What this YkoF-domain protein asks of an antibody: a mutation-by-mutation walkthrough

The target is a thiamin/hydroxymethyl pyrimidine-binding YkoF putative domain-containing protein from Koleobacter methoxysyntrophicus; the chain used here may be only one domain of it. The binder is an antibody Fv, a heavy and a light variable domain.

Target sequence: MSCQLAFYPLETKNINDAVNQVLSIIDTAPVQSETTPLNTLIFGELENIVKLLEKIASVMDKRGIKFAMQVSLSNHCGCKG

Starting binder: VH: EVQLVESGGGLVQPGGSLRLSCAASGFTSSSYSIHWVRQAPGKGLEWVGWIYLSKGYTDYADSVKGRFTISADTSKNTAYLQMNSLRAEDTAVYYCARLKEDEDYWGQGTLVTVSS VL: DIQMTQSPSSLSASVGDRVTITCRASQDIHDDLAWYQQKPGKAPKLLIYSADKLLSGVPSRFSGSGSGTDFTLTISSLQPEDFATYYCQQHDDLPWTFGQGTKVEIK

The two are predicted to dock like this:
């Protein structure tokens, strides 16, 4: 399963802090990831990807950080690795 | 496979500075983090900070904020820990590590001794 | 910052005993808790992730439980190779933090 994620902090002066937290969550998760200038590509089991997305949203909401997040999922490229 | 090797440890006087290196190999991209974790002699583990290599984002434990700086040279797959204004309580073995939920890689550690 | 309080700080037990180590977080960390084992002179080694999931290759006598703030590591039948110090660690929020450690000695 592959996922394309773009994360946009909104209404915050600490954009780097918000991005740092999200990258920490992605980097730690039991998935493979690659960060590009515009988004993060995530590869792994659907269950782990869904848990990861839920955790990102939950952590940002708990911190009171407004955000938008774009997610695209595909089952096409599961043969890498 | 993945290997991490610390270097740069040694004896330094209080108020001095020292730079540690963490040479990484076996990674297929620069989209990963390196953590620094230290352990004072006979004591527990303390997270020091981290860097996300491709973006240079960092964070630090409160005990070292303002004194330590983590950086990276992605062309060399190497992370650095610049330690300034060193104190006796900074005496520890310093590990660099790749830490995920379901896997971990650690270097061998490098000893930093801060003493008069 | 999230503080992790481990208990006990040390214990002595016999081979075959059940050993229980507890870890308490100063705030809700969901299941973002790891257990590490460290033997003298060596780097730590991950045993348990997500509070209750065993890493591949870890003996089934190790188990983890808990969520929220209270967590437990159990060794169901202590073996001689389990001499080590055990640490819990949270990765719910930066900065990451470890418990103080529990030294397990076999007598």
């Amino acid at each position: 399963m592959s996922c394309q994620l773009a994360f946009y902090p909104l209404e915050t002066k600490n954009i780097n802090d918000a991005v740092n937290q999200v990258l920490s969550i992605i980097d730690t998760a039991p998935v493979q990831s690659e960060t590009t200038p515009l988004n993060t590509l995530i590869f792994g089991e659907l269950e782990n990807i869904v848990k990861l997305l839920e955790k990102i949203a939950s952590v940002m909401d708990k911190r009171g950080i407004k955000f938008a997040m774009q997610v695209s999922l595909s089952n096409h490229c599961g043969c890498k690795g | 496979e993945v290997q991490l090797v610390e270097s740069g440890g040694g004896l330094v006087q209080p108020g001095g500075s020292l730079r540690l290196s963490c040479a990484a190999s076996g990674f297929t991209s620069s989209s990963y983090s390196i953590h620094w974790v230290r352990q004072a002699p006979g004591k527990g583990l303390e997270w020091v900070g981290w860097i996300y290599l491709s973006k240079g984002y960092t964070d630090y434990a409160d005990s070292v904020k303002g004194r330590f700086t983590i950086s990276a040279d992605t062309s060399k797959n190497t992370a650095y820990l610049q330690m300034n204004s060193l104190r006796a309580e900074d005496t520890a073995v310093y590990y660099c590590a790749r830490l995920k939920e379901d896997e971990d890689y650690w270097g061998q550690g490098t000893l930093v001794t801060v003493s008069s | 910052d999230i503080q992790m309080t481990q208990s006990p700080s040390s214990l002595s037990a016999s081979v075959g005993d059940r050993v229980t180590i507890t870890c308490r977080a100063s705030q809700d960390i969901h299941d973002d808790l790891a257990w590490y084992q460290q033997k003298p002179g060596k780097a730590p080694k991950l045993l348990i992730y997500s509070a209750d999931k065993l890493l591949s290759g870890v003996p089934s006598r190790f188990s983890g439980s808990g969520s929220g703030t209270d967590f437990t590591l159990t060794i169901s039948s202590l073996q001689p190779e389990d001499f080590a110090t055990y640490y819990c660690q949270q990765h719910d929020d930066l900065p990451w933090t470890f418990g103080q450690g529990t030294k397990v000695e076999i007598k």

Nothing here has been made or tested in a lab: structures and binding effects alike are computed predictions. Numbering runs sequentially along each chain, so it won't match the usual antibody schemes.

The site combines helical residues from Val19 to Thr28 and from Lys51 to Arg63 with the loop Ala29-Val31 and strand residues Ser33-Thr36. One side offers the acidic Asp27; another is rich in positive charge, with Lys51, Lys55, Lys62 and Arg63. The starting heavy chain covers Asp27, the loop and the strand, while light-chain Asp31, Asp32, Asp92 and Asp93 face the positive side. Each variant below changes the working design, meaning the best one so far.

1. Heavy p.Asp102Ala. In this variant, the predicted bond with the target is weaker than in the working design, which stays as it is. Asp102 sits in CDR-H3 and rests against target Pro30. Ala102 only grazes that proline, probably because its side chain is smaller.

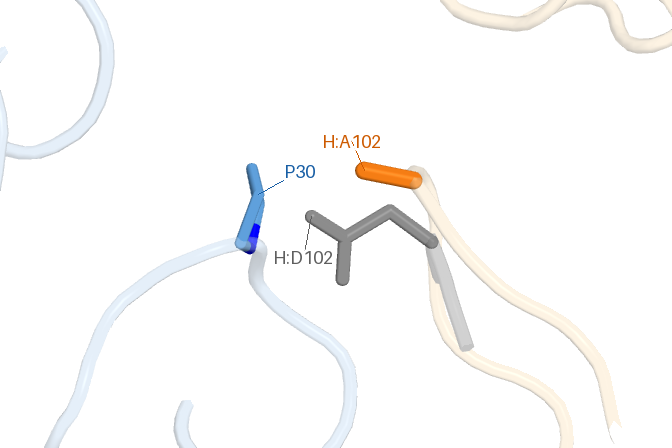
Heavy p.Asp102Ala near target Pro30, with the old side chain in gray, the new one in orange and the target residue in blue. Throughout, dashed lines are the polar contacts of just the one model drawn; the text counts only contacts that most of the models share.

2. Heavy p.Ser54Thr. Modelled binding outlook: likely neutral, about level with the working design, so the mutation isn't kept. Ser54, in CDR-H2, has only a marginal contact with target Thr35, and Thr54 has no steady one. Neighboring heavy Lys55 also loses its contact with Thr35. The swap keeps a small hydroxyl side chain, which may be why so little changes.

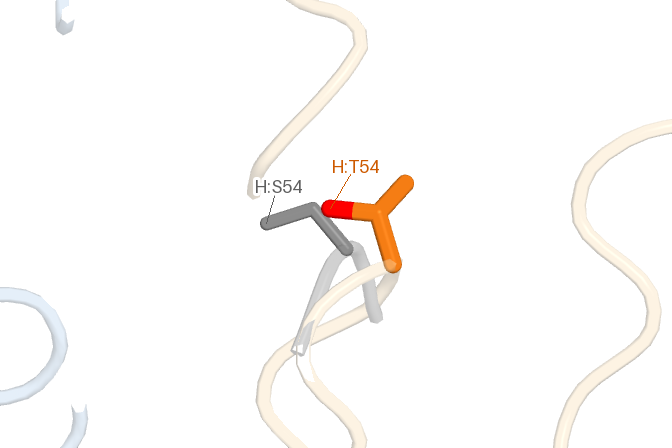
Heavy p.Ser54Thr, with the old binder laid onto the new pose and no target residue close enough to be drawn.

3. Light p.Asp92Tyr. If this mutation is made, binding is predicted to improve, and the variant becomes the working design. Asp92, in CDR-L3, forms a salt bridge with target Lys62. Tyr92 gives that up, but hydrogen-bonds to Ser58 and lies against Val59 and Lys62. Nearby, light Asp32 now also rests against Lys55, and the backbones of light His91 and Leu94 hydrogen-bond to Lys55 and Arg63. Tyrosine likely suits this mixed patch because it brings both an aromatic ring and a polar hydroxyl.

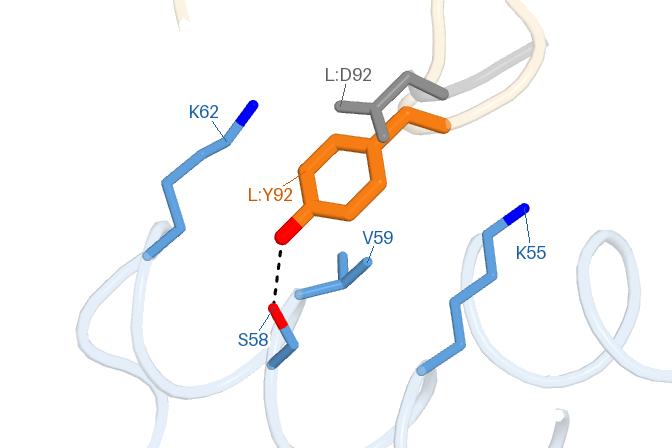
Light p.Asp92Tyr beside target Lys55, Ser58, Val59 and Lys62.

4. Heavy p.Glu101Ile. Set against the working design, this substitution is predicted to underperform it by a wide margin, and it is dropped. Glu101 is in CDR-H3, where its backbone pairs with that of target Thr28 and the residue lies along Thr28, Ala29 and Pro30. Ile101 keeps all of that. What disappears is elsewhere: heavy Lys100's hydrogen bond to the backbone of Asp27, and light Asp32's packing against Lys55. Those losses may contribute, but the contacts don't fully explain so large a drop.

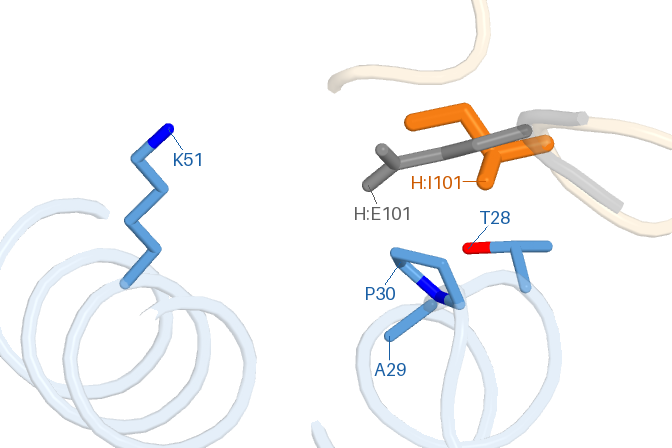
Heavy p.Glu101Ile beside target Thr28, Ala29, Pro30 and Lys51.

5. Light p.His91Asn. With this one tried, binding to the target holds about steady, per the model, and the working design stands. His91, in CDR-L3, rests against target Thr28 while its backbone hydrogen-bonds to Lys55. Asn91 keeps the backbone bond and loses the Thr28 contact; light Ser50 picks up a hydrogen bond to Lys51. The gain and the loss may roughly cancel.

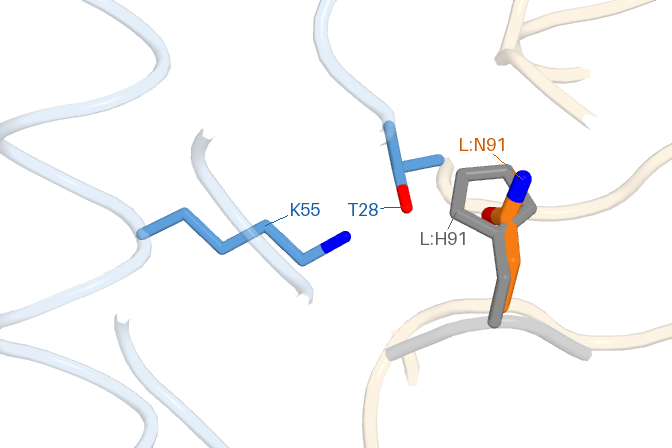
Light p.His91Asn beside target Thr28 and Lys55.

6. Light p.Tyr92Leu. The predicted binding outcome, with the working design as the point of comparison, is a loss, so Tyr92 stays. Leu92 has no hydrogen bond to target Ser58 and makes only faint contact with Lys55 and Val59, while the backbone bond from light Leu94 to Arg63 goes too. Leucine is greasy enough for Val59, but it has neither the hydroxyl nor the ring, which probably matters here.

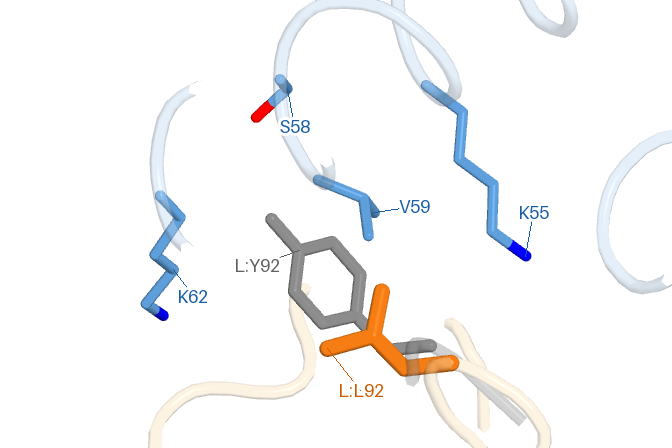
Light p.Tyr92Leu beside target Lys55, Ser58, Val59 and Lys62.

7. Light p.Leu94Glu. In this variant, the bond with the target is predicted to be about as strong as in the working design, which is retained. Leu94, in CDR-L3, sits against target Asn20, Gln21 and Ser24, with backbone hydrogen bonds to Gln21 and Arg63. Glu94 trades these for a salt bridge with Arg63. On the heavy chain, Lys55 and Tyr57 gain helix contacts, while Ser31 and Tyr52 lose contacts with Glu34 and Thr35. The new charge pairing may offset what is lost.

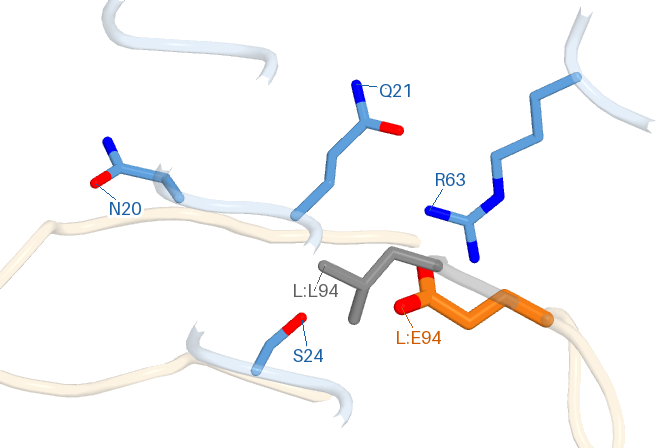
Light p.Leu94Glu beside target Asn20, Gln21, Ser24 and Arg63.

8. Heavy p.Leu99Phe. Modelled binding outlook: likely negative, and the mutation is not adopted. Leu99, in CDR-H3, just brushes target Thr28; Phe99 just brushes Asp27 and Thr28. The contacts don't account for the drop. Phenylalanine's extra bulk could disturb the loop, but nothing here shows that.

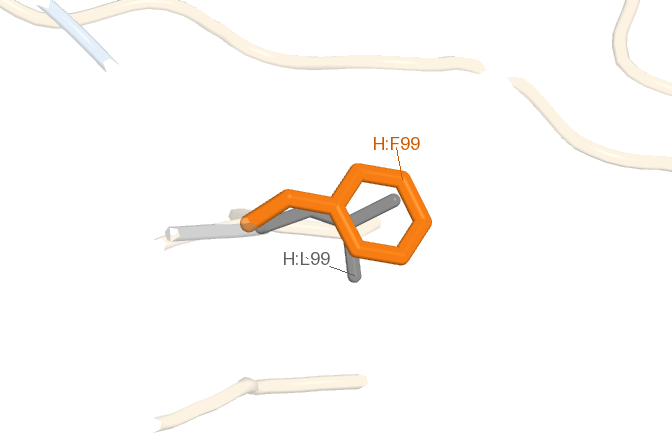
Heavy p.Leu99Phe, with no target residue close enough to be drawn.

9. Heavy p.Tyr32Asn/p.Ser33His. If both are made, binding is predicted to be practically untouched, and the working design doesn't change. Both positions are in CDR-H1. Asn32, like Tyr32, touches target Asp27 only lightly. His33 keeps the hydrogen bond to Asp27 and rests against it as well. Light Asp32 and Ser50 gain bonds to Lys51, but heavy Ser31 and Tyr52 lose their holds on Glu34 and Thr35. The pair may simply break even; the separate effects are unknown.

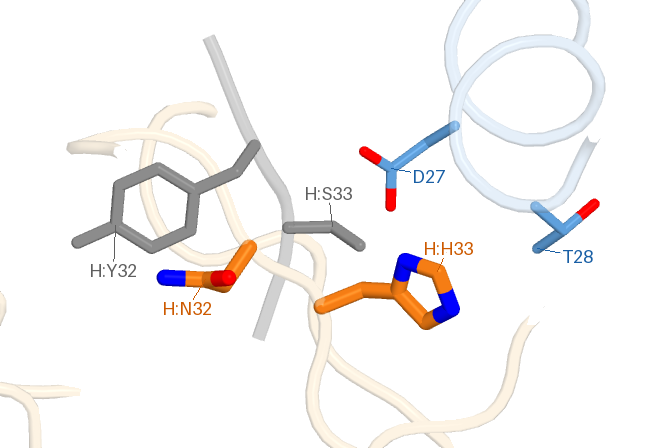
Heavy p.Tyr32Asn/p.Ser33His beside target Asp27 and Thr28.

10. Heavy p.Tyr57Asn/light p.His91Phe. Set against the working design, this pair is predicted to outperform it, and both mutations carry forward. Tyr57, in CDR-H2, lies across target Asn16, Val19, Asn20 and Leu23. Asn57 covers less, but hydrogen-bonds to Asn20 and still touches Leu23; a polar side chain plausibly suits Asn20. Phe91 keeps the backbone bond to Lys55 and loses the contact with Thr28. Light Ser50 also bonds to Lys51. Neither mutation can be given the credit alone.

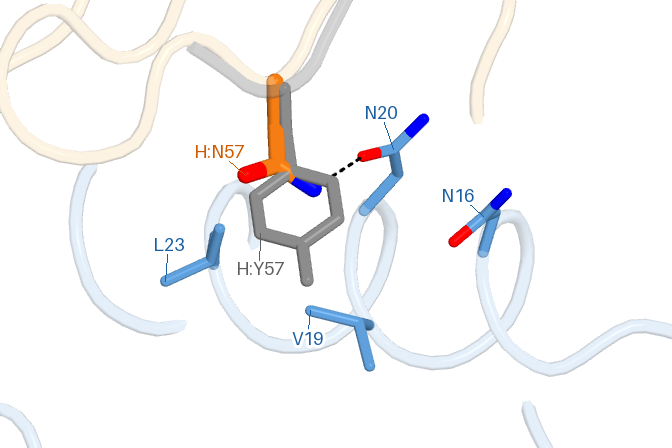
Heavy p.Tyr57Asn, from the paired variant, beside target Asn16, Val19, Asn20 and Leu23.

11. Heavy p.Ser31Asp. With this one tried, binding holds roughly steady, per the model, and Ser31 remains. Ser31, in CDR-H1, rests against target Glu34 and hydrogen-bonds to the backbone of Thr35. Asp31 does the same and also lies against Thr35, but heavy Tyr52 loses its own packing there. One contact probably stands in for the other.

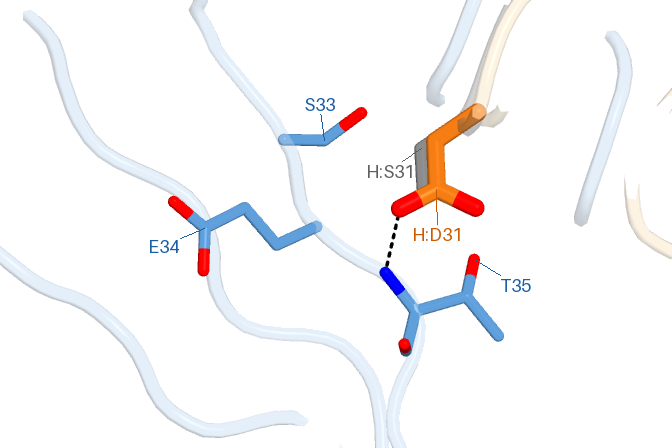
Heavy p.Ser31Asp beside target Ser33, Glu34 and Thr35.

12. Heavy p.Tyr32Phe. The predicted outcome, compared with the working design, is a wash, and Tyr32 stays. Both side chains touch target Asp27 only in passing, so the missing hydroxyl probably costs little there. Heavy Tyr52 does lose its hydrogen bond to Thr35, without a clear predicted penalty.

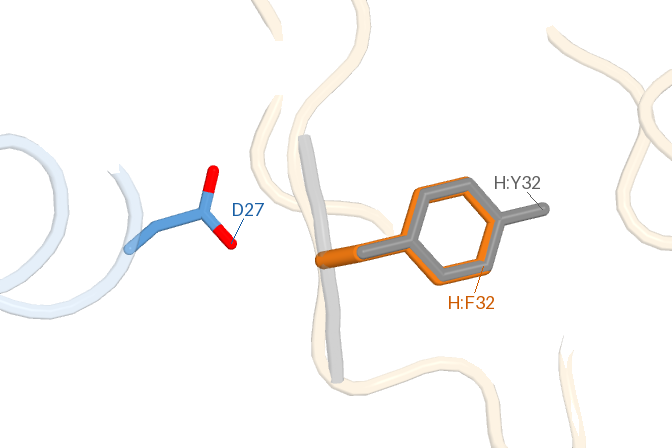
Heavy p.Tyr32Phe near target Asp27.

13. Light p.Leu94Tyr. In this variant, the predicted bond with the target is far weaker than in the working design, so Leu94 is kept. Tyr94 hydrogen-bonds to target Ser24 and rests against it, but the contacts with Asn20 and Gln21 and the backbone bonds to Gln21 and Arg63 vanish. Heavy Glu101 also leaves Ala29 and Pro30 and forms a salt bridge with Lys55 instead. Tyrosine is probably too large here, pushing neighbors out of place.

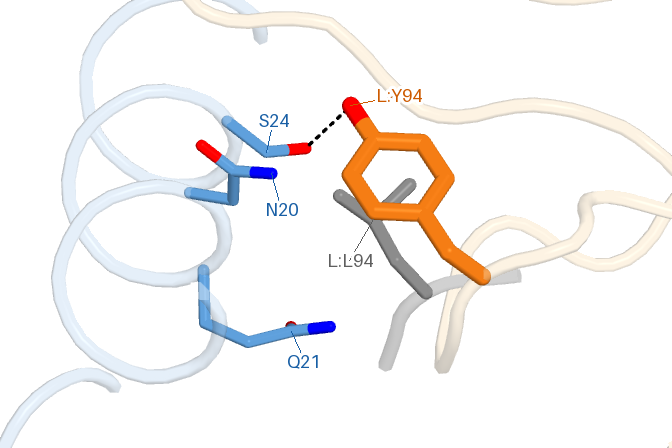
Light p.Leu94Tyr beside target Asn20, Gln21 and Ser24.

14. Light p.Asp93Glu. Modelled binding outlook: likely positive, and this variant becomes the working design. Asp93, in CDR-L3, hydrogen-bonds to target Gln21 and forms a salt bridge with Arg63. Glu93 keeps only the salt bridge. Heavy Asp102, light Ser50 and light Leu94 also lose contacts, with Pro30, Lys51 and Gln21 respectively. Glutamate's extra length may suit Arg63 better, but the contacts alone don't explain the gain.

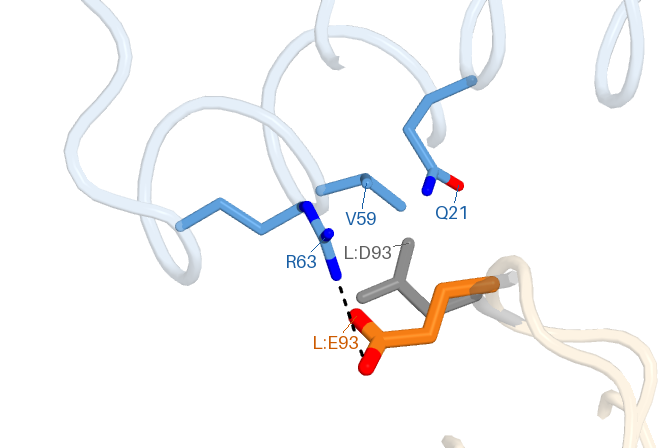
Light p.Asp93Glu beside target Gln21, Val59 and Arg63.

15. Heavy p.Ser33Lys/p.Lys100Leu. If both are made, binding is predicted to be badly compromised, and neither is kept. Ser33 hydrogen-bonds to target Asp27, and Lys100, in CDR-H3, hydrogen-bonds to the backbone of Asp27, Ala29 and Val31. The model can't place the double variant reliably on the target, so its contacts can't be read. Leucine can't replace lysine's hydrogen bonds, which may be part of it, but the two mutations aren't separated.

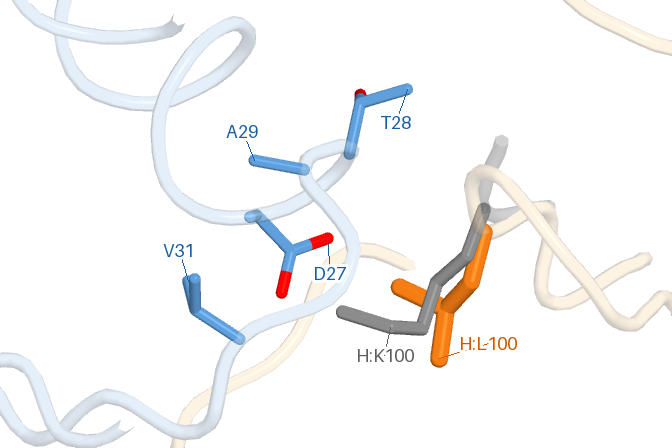
Heavy p.Lys100Leu, from the paired variant laid onto the earlier design's pose, beside target Asp27, Thr28, Ala29 and Val31.

The best design overall is therefore the one from variant 14. It carries heavy p.Tyr57Asn and light p.His91Phe/p.Asp92Tyr/p.Asp93Glu, and is predicted to bind far better than the start.

Final binder: VH: EVQLVESGGGLVQPGGSLRLSCAASGFTSSSYSIHWVRQAPGKGLEWVGWIYLSKGNTDYADSVKGRFTISADTSKNTAYLQMNSLRAEDTAVYYCARLKEDEDYWGQGTLVTVSS VL: DIQMTQSPSSLSASVGDRVTITCRASQDIHDDLAWYQQKPGKAPKLLIYSADKLLSGVPSRFSGSGSGTDFTLTISSLQPEDFATYYCQQFYELPWTFGQGTKVEIK

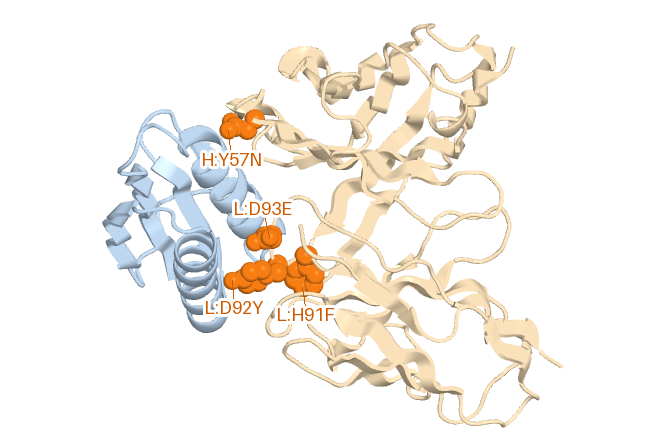
The whole final complex, with the target in pale blue, the binder in pale orange and the side chains that differ from the start as orange spheres.

So what does this target want? On the light chain, the predictions favor tyrosine at 92, where a ring and a hydroxyl meet Ser58, Val59 and Lys62, and an acid at 93 for Arg63, with glutamate ahead of aspartate. Position 94 accepts leucine or glutamate, but tyrosine looks costly. On the heavy chain, they favor keeping Glu101 and Leu99, though the contacts don't say why, and probably Asp102, even though its touch on Pro30 is absent from the best design. Lys100 and Ser33 hold the Asp27 side together, and changing both at once looks ruinous. Asn57 and light Phe91 are favored only as a pair. Heavy 31, 32 and 54 look tolerant of the changes tried. Above all, avoid oversized side chains at light 94 and purely greasy ones at light 92.